# Designing a minibinder for a DUF433 protein

The target is a DUF433 domain-containing protein from Acidobacteriota.

Target sequence: MAQRKPSIKTKRGNPSTHEMVREIYEGKVYEYYPLGEYVVAARGVCGGRPTPKYTRMDARWVIGYLKLGRTAEDLAAAHGVPVEAIHEVVKLQSAYDYEKSYV

Starting binder: QQSAEEILKSLFENMVDMMMDEIPPSMEDILDEMKKAFEGGDFEKLLPLVEKLIKKLSGEKDKFFKDMLKDFKFELRKFMKKQ

Structure prediction before any mutation:
């Protein structure tokens, strides 16, 4: 199980320095880099751009709807995700480029 | 600084790109009509098309695109009221 070594202790939040996590989710392989507790970059999802885990919610459009005035609570309820995931998309804007693929 | 219209355009284009690869072929004509209405700035025509697509998608087990269109519809209606 020594696929990839963490090489840099100070690059927290940089997916190029994290091991890819592999799960079976709903009977299918789900591979992703964790970007936070709720937000990931998943292989085959949104071109590898950041999303809340287990969703196809592109972080870019999450930010867009919030900028238009949707509350995090309303958006989370509309899509069946924890509101914490929406808050984390906001928080991680400073750490990640949401136009970029991380997988 | 991005205007509300620019944000709405970006959201629409992202949504269409996602749908073009995954929606049932029977719904492609409505999506094409939506693109034409949006490109022409005809939001009064666009809104009924969005509603029609939501209705067709309500019969699908995968609710992702339906929920995404509902978000867009809400913001489109809000944008139209400010005009």
């Amino acid at each position: 199980m020594a696929q990839r070594k963490p090489s840099i202790k100070t690059k927290r939040g940089n997916p190029s320095t994290h091991e890819m996590v592999r799960e079976i989710y709903e009977g299918k392989v789900y591979e992703y880099y964790p970007l936070g507790e709720y937000v990931v970059a998943a292989r085959g999802v949104c071109g590898g751009r950041p999303t809340p885990k287990y969703t196809r919610m592109d972080a870019r459009w999450v930010i867009g709807y919030l900028k238009l005035g949707r509350t995090a609570e309303d958006l989370a309820a509309a899509h069946g995700v924890p509101v914490e995931a929406i808050h984390e998309v906001v928080k991680l804007q400073s750490a990640y480029d949401y136009e970029k693929s991380y997988v | 600084q991005q205007s509300a219209e620019e944000i709405l355009k970006s959201l629409f284009e992202n949504m269409v790109d996602m749908m073009m690869d995954e929606i049932p072929p029977s719904m492609e004509d409505i999506l094409d009509e939506m693109k034409k209405a949006f490109e022409g700035g005809d939001f009064e025509k666009l809104l009924p098309l969005v509603e029609k697509l939501i209705k067709k998608l309500s019969g699908e087990k995968d609710k992702f695109f339906k929920d995404m269109l509902k978000d867009f519809k809400f913001e489109l209606r809000k944008f139209m009221k400010k005009q």

Every structure and outcome here is computed rather than measured, with each effect judged by comparing predicted interfaces.

## Helix 4 and the target's Tyr65

Do the binder swaps M68I and D71S leave predicted affinity intact? No, it actually increases. On binder helix 4, Met68 only grazes the target, whereas Ile68 rests against target Trp61. Binder Ser71 trades aspartate's salt bridge to target Arg70 for a hydrogen bond, keeping another to His79. Either swap could be responsible. Both enter the parent sequence, the baseline that each variant builds on and replaces only by improving on it.

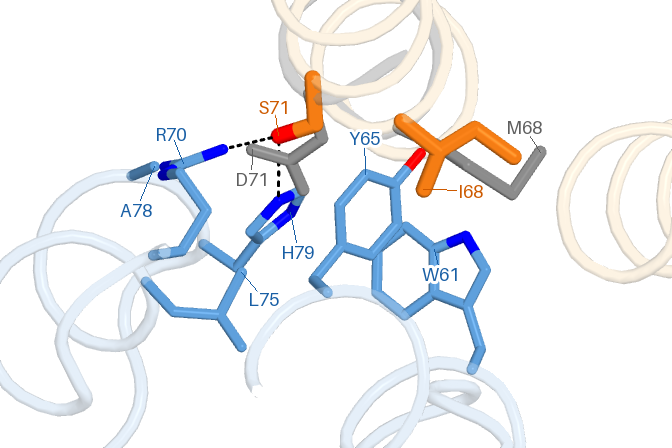
M68I and D71S near target Trp61, Tyr65, Arg70 and His79, with old side chains gray, new ones orange and target residues blue. Each close-up shows one of several predicted models, with close polar atoms joined by dashes; only those that persist from model to model count as bonds in the text.

Will S71A and E75V let the binder engage the target more strongly? No, far less strongly, according to the prediction. Binder Ala71 lacks the hydroxyl that bonds to target Arg70 and His79, while Val75 keeps glutamate's contact with target Leu68 but loses Tyr65. Binder Phe72 and Lys78 also lose hydrogen bonds, suggesting that this patch needs polar partners.

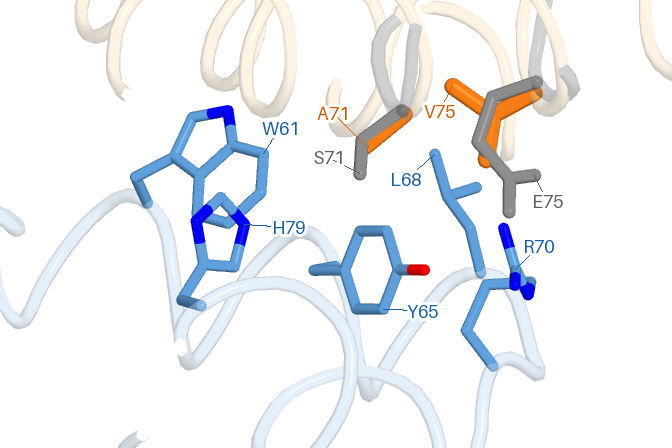
S71A and E75V beside target Tyr65, Leu68, Arg70 and His79.

## Helix 1, the loops and helix 4

Do L11F and D62E weaken modelled binding? Yes, severely. In the parent sequence, Leu11 nestles against target Trp61, Gly64 and Tyr65, and Asp62 pairs with target Arg56. The variant cannot be placed reliably, so crowding by phenylalanine is only a guess.

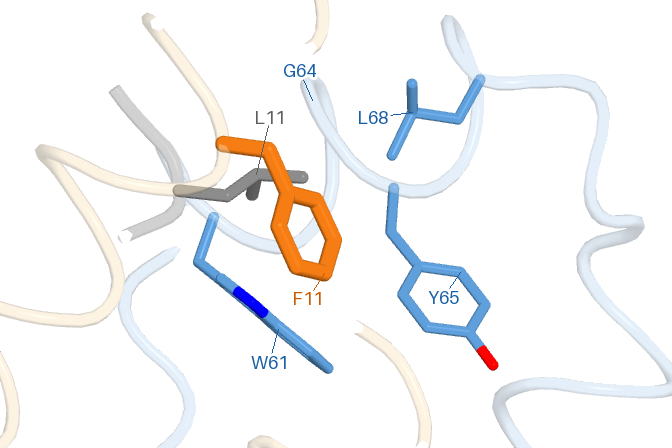
L11F among target Trp61, Gly64 and Tyr65.

Does the variant with I7L and E75Q show enhanced affinity over the parent sequence? No, its expected affinity is greatly diminished. Binder Leu7 still meets target Lys67 and Leu68 but loses isoleucine's contact with Gly64. Binder Gln75 packs as glutamate does, yet the hydrogen bonds to target Arg70 and the Leu68 backbone disappear.

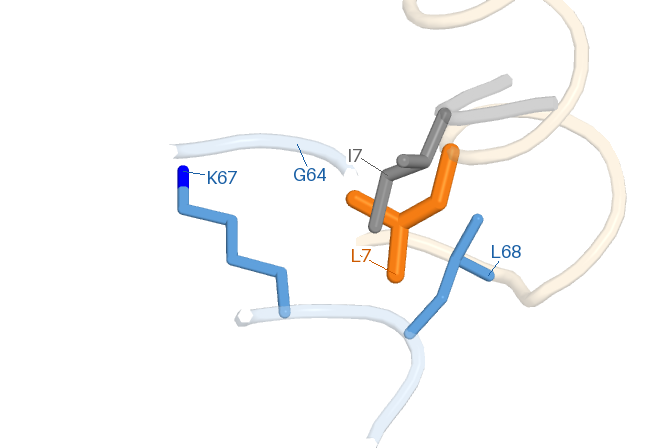
I7L facing target Gly64, Lys67 and Leu68.

How would M18Y and D62Y change the interaction? They are predicted to weaken it. Binder Tyr18 adds target Cys46 and Arg56 to methionine's contact with Trp61, but binder Tyr62 forfeits the salt bridge to Arg56. The extra packing may not repay the lost charge pair.

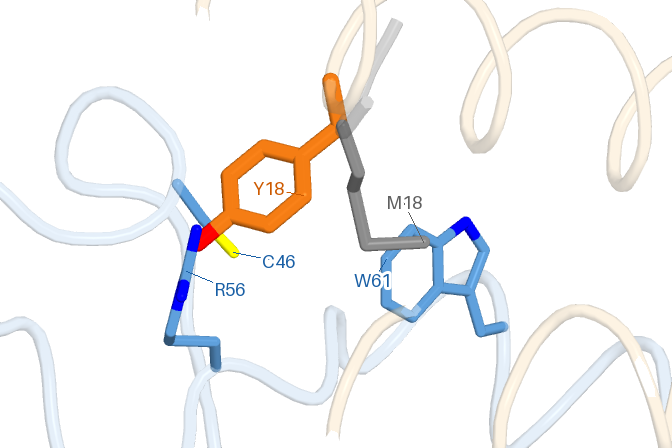
M18Y with target Cys46, Arg56 and Trp61.

Do D62Q and F74W leave computed affinity intact? No, it drops steeply. Glutamine removes the binder charge facing target Arg56, and tryptophan enlarges a ring that lies against target Arg70. With no dependable bound structure, the contacts cannot say which matters.

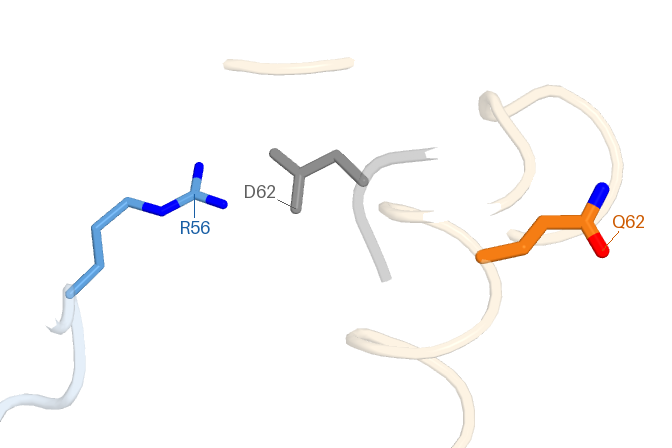
D62Q near target Arg56, overlaid on the parent sequence's pose.

Will M18L and K78S give the binder a stronger hold? No, the modelled hold is weaker. Binder Leu18 touches target Trp61 just as methionine does. Binder Ser78, probably too short, loses lysine's hydrogen bond to the target's Leu68 backbone, which is one plausible cause.

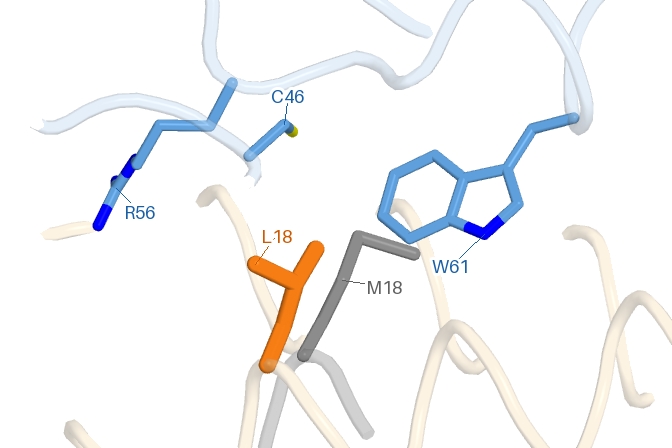
M18L beside target Cys46, Arg56 and Trp61.

Do P24D and S71D weaken binding? Yes, predicted binding falls sharply. Binder position 24 makes no lasting target contact either way. Binder Asp71 keeps the hydrogen bond to target His79 but not to Arg70, despite their opposite charges. Elsewhere, binder Asp62 and Lys78 lose their polar links.

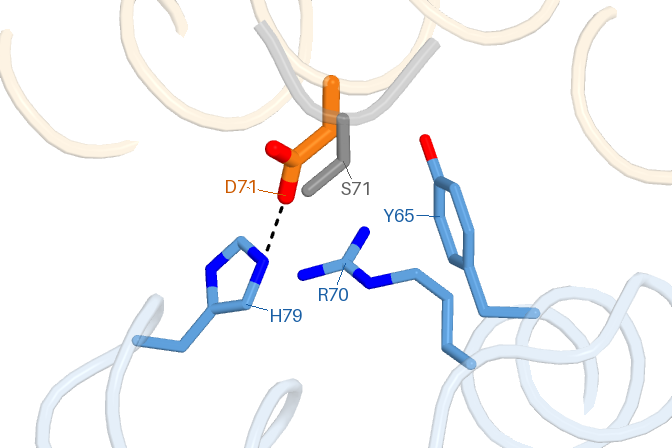
S71D with target Tyr65, Arg70 and His79.

Does the variant carrying L11W and N14W have enhanced affinity? No, computed affinity is much diminished. Two bulky rings replace the binder's packed Leu11 and its Asn14, which hydrogen-bonds to target Arg60. They may overfill this face of helix 1, though no trustworthy pose emerges to show it.

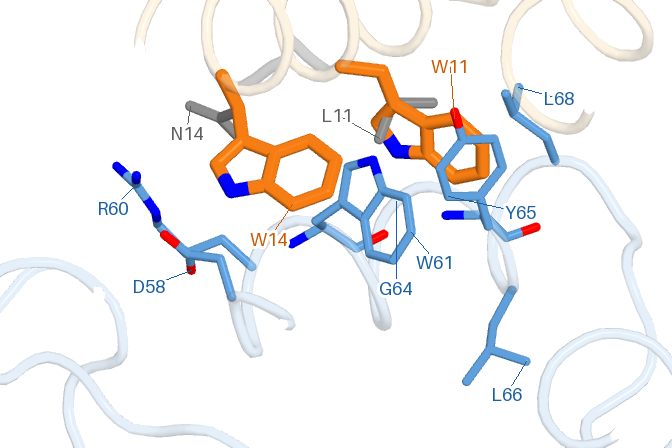
L11W and N14W near target Arg60, Trp61 and Tyr65, superimposed on the parent sequence's pose.

## Around the target's Arg56 and His79

How would Q2W and F64Q affect the interaction? They would be expected to weaken it. Binder Trp2 loses glutamine's hydrogen bond to target Lys67. Binder Gln64 exchanges aromatic packing against target Arg56 for hydrogen bonds to the Tyr54 and Arg56 backbone, while binder Asp62 loses its salt bridge.

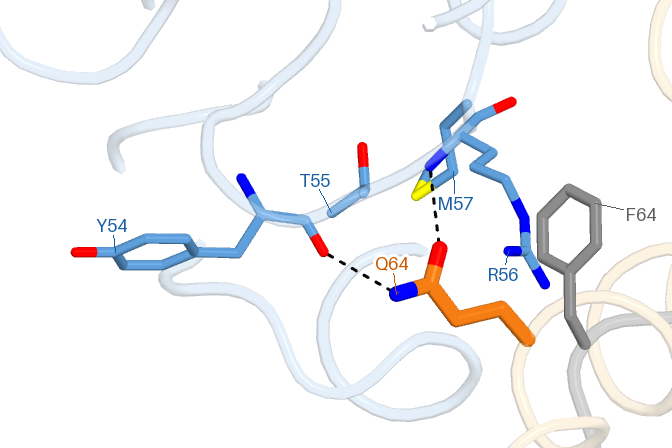
F64Q alongside target Tyr54, Thr55 and Arg56.

Does affinity stay intact with D67Y and K78D? No, the prediction is a large drop. Binder Tyr67 leans on target His79, which aspartate only brushes, but binder Ser71 loses its hydrogen bonds. Binder Asp78, a poor substitute for a hydrogen-bond donor, lets go of the target's Leu68 backbone.

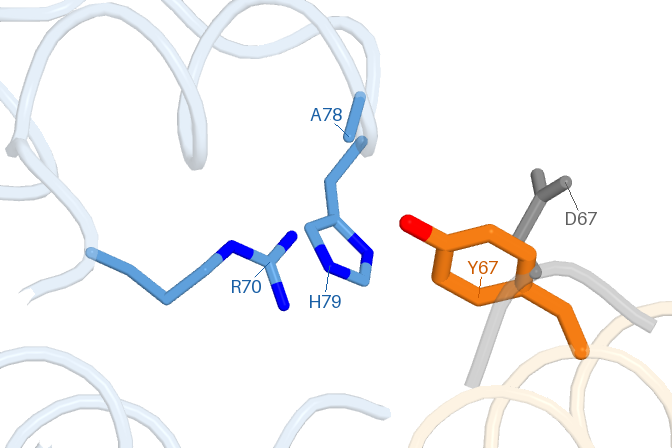
D67Y near target Arg70, Ala78 and His79.

Will N14E and S71W let the binder engage more strongly? No, predicted engagement is far weaker. The swaps replace the binder's hydrogen-bonding partners for target Arg60, Arg70 and His79. Tryptophan may be too large for serine's place, but the variant's placement is too uncertain to tell.

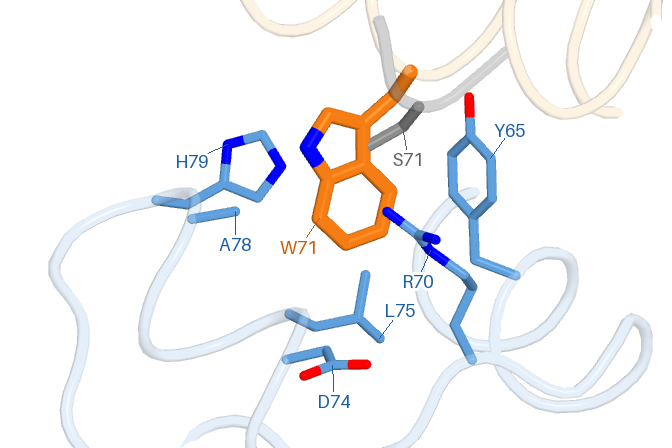
S71W among target Tyr65, Arg70 and His79.

Do A4N and F64Y weaken computed binding? Yes, greatly. Binder Asn4 meets target Leu68 more fully than alanine does, and binder Tyr64 keeps its ring against target Arg56 while adding hydrogen bonds to the nearby backbone. As with F64Q, binder Asp62 loses its salt bridge, which may outweigh those gains.

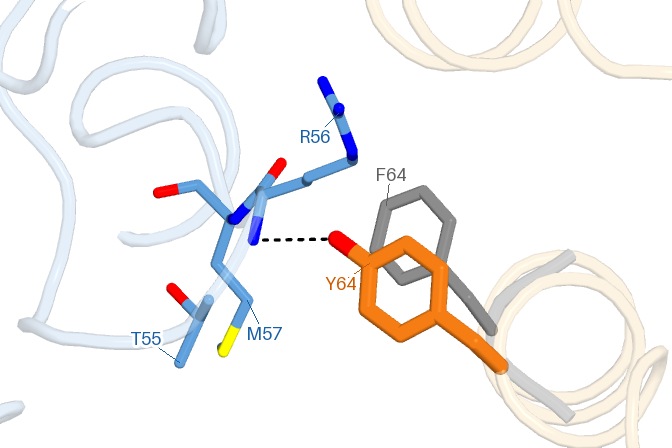
F64Y beside target Thr55, Arg56 and Met57.

## Around the target's Trp61 and Gly64

Does the variant with L11F and E22F improve on the parent sequence's affinity? No, modelled affinity is far lower. Binder position 11 again grows bulkier, and position 22 loses the charge that pairs with target Arg56. Either could hurt, and there is no reliable complex to inspect.

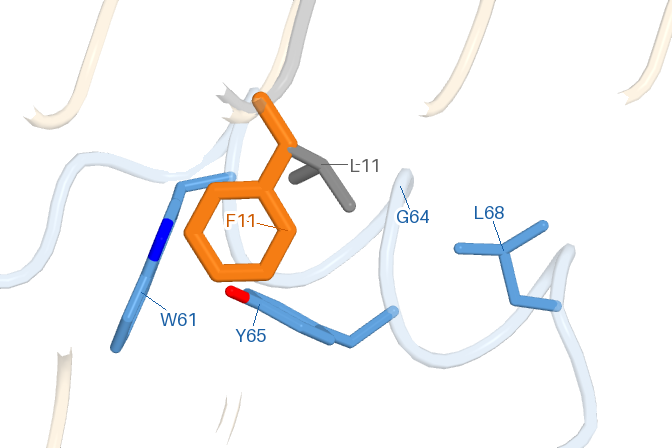
L11F near target Trp61, Gly64 and Tyr65, laid over the parent sequence's pose.

How would N14I and V50T change the interaction? They are predicted to strengthen it. Binder Ile14 replaces a hydrogen bond to target Arg60 with packing across Asp58, Arg60 and Trp61, and binder Leu8 and Met18 gain contacts too. Position 50, on binder helix 3, has no stable target contact, so Ile14 is the likelier contributor, though it is not tested alone. Both swaps join the parent sequence.

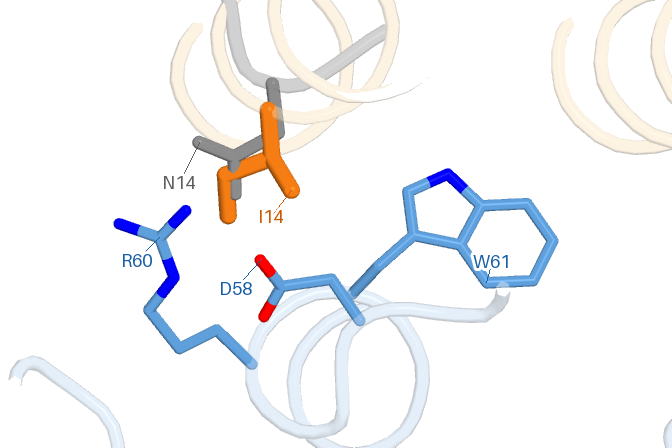
N14I facing target Asp58, Arg60 and Trp61.

Do D17R and I68K leave expected affinity intact? No, it plunges. The first turns the binder's salt-bridge partner for target Arg60 into a like charge, and the second puts a charge where isoleucine covers target Trp61. Repulsion and the cost of burying lysine are plausible, but the bound arrangement is unresolved.

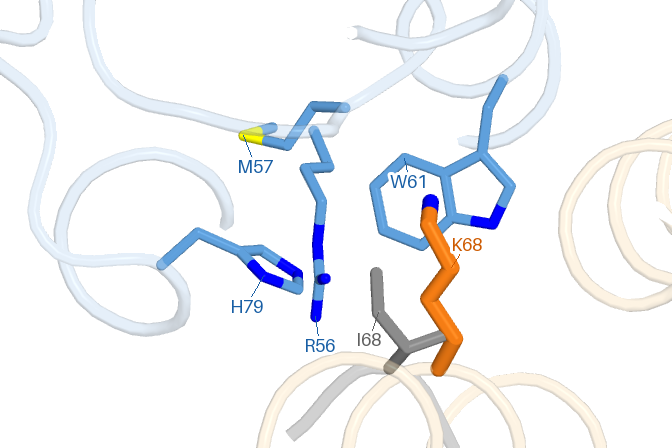
I68K near target Met57, Trp61 and His79.

Will L11N and D67N let the binder engage more strongly? Yes, more strongly in the prediction. Binder Asn11 keeps leucine's contacts with target Trp61, Gly64 and Tyr65 and adds a hydrogen bond to the Trp61 backbone. That may offset binder Asp17 losing its salt bridge to target Arg60. Binder position 67 still only skims the target. Both swaps pass into the parent sequence.

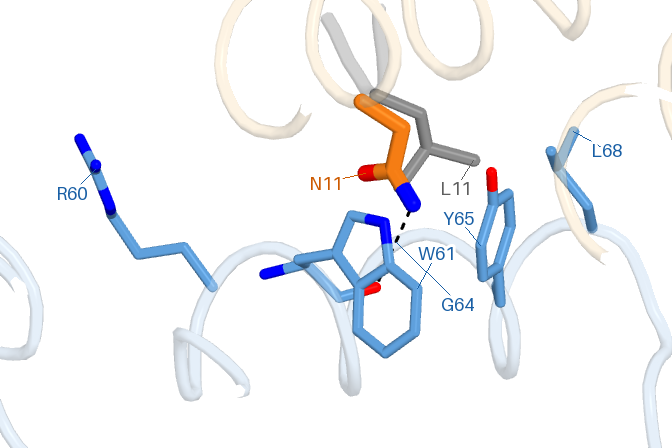
L11N among target Trp61, Gly64 and Tyr65.

Do I7K and P24G weaken modelled binding? Yes, by a wide margin. Binder Lys7 retains target Leu68 but loses Gly64 and Lys67, perhaps through poorer shape and charge matching. Binder Gly24, like proline, makes no persistent target contact, though it could loosen its loop.

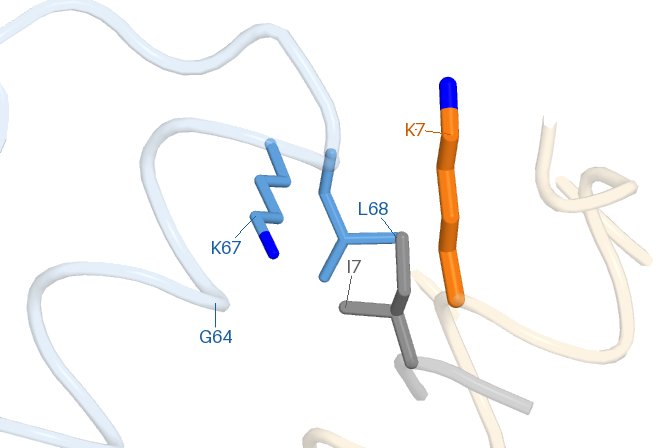
I7K beside target Gly64, Lys67 and Leu68.

## The whole interface

The best design carries L11N, N14I, V50T, D67N, M68I and D71S. Its interface is confidently modelled, and its predicted binding is far better than the starting binder's.

Final binder: QQSAEEILKSNFEIMVDMMMDEIPPSMEDILDEMKKAFEGGDFEKLLPLTEKLIKKLSGEKDKFFKNILKSFKFELRKFMKKQ

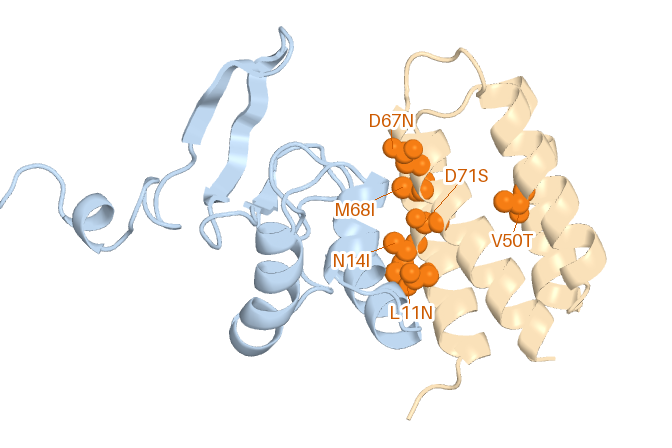
The final complex, with the target pale blue, the binder pale orange and side chains that differ from the start as orange spheres.

Because the swaps come in pairs, preferences at single positions are inferences. On binder helix 1, the predictions favor hydrophobic Ile7 against target Gly64, Lys67 and Leu68, with Ile14 and Met18 around target Trp61. Between them, binder position 11 suits a compact side chain such as asparagine, which both packs and bonds to backbone.

On binder helix 4, they favor nonpolar Ile68 against target Trp61, small polar Ser71 between target Arg70 and His79, and long Lys78 reaching the target's Leu68 backbone. Target Arg56 appears best served by the binder's acidic Glu22 and Asp62 together with aromatic Phe64.

The predictions argue against large rings at binder positions 11 and 71, positive charges at 7, 17 and 68, and new contacts gained at the expense of the Asp62 salt bridge or the hydrogen bonds of Ser71 and Lys78.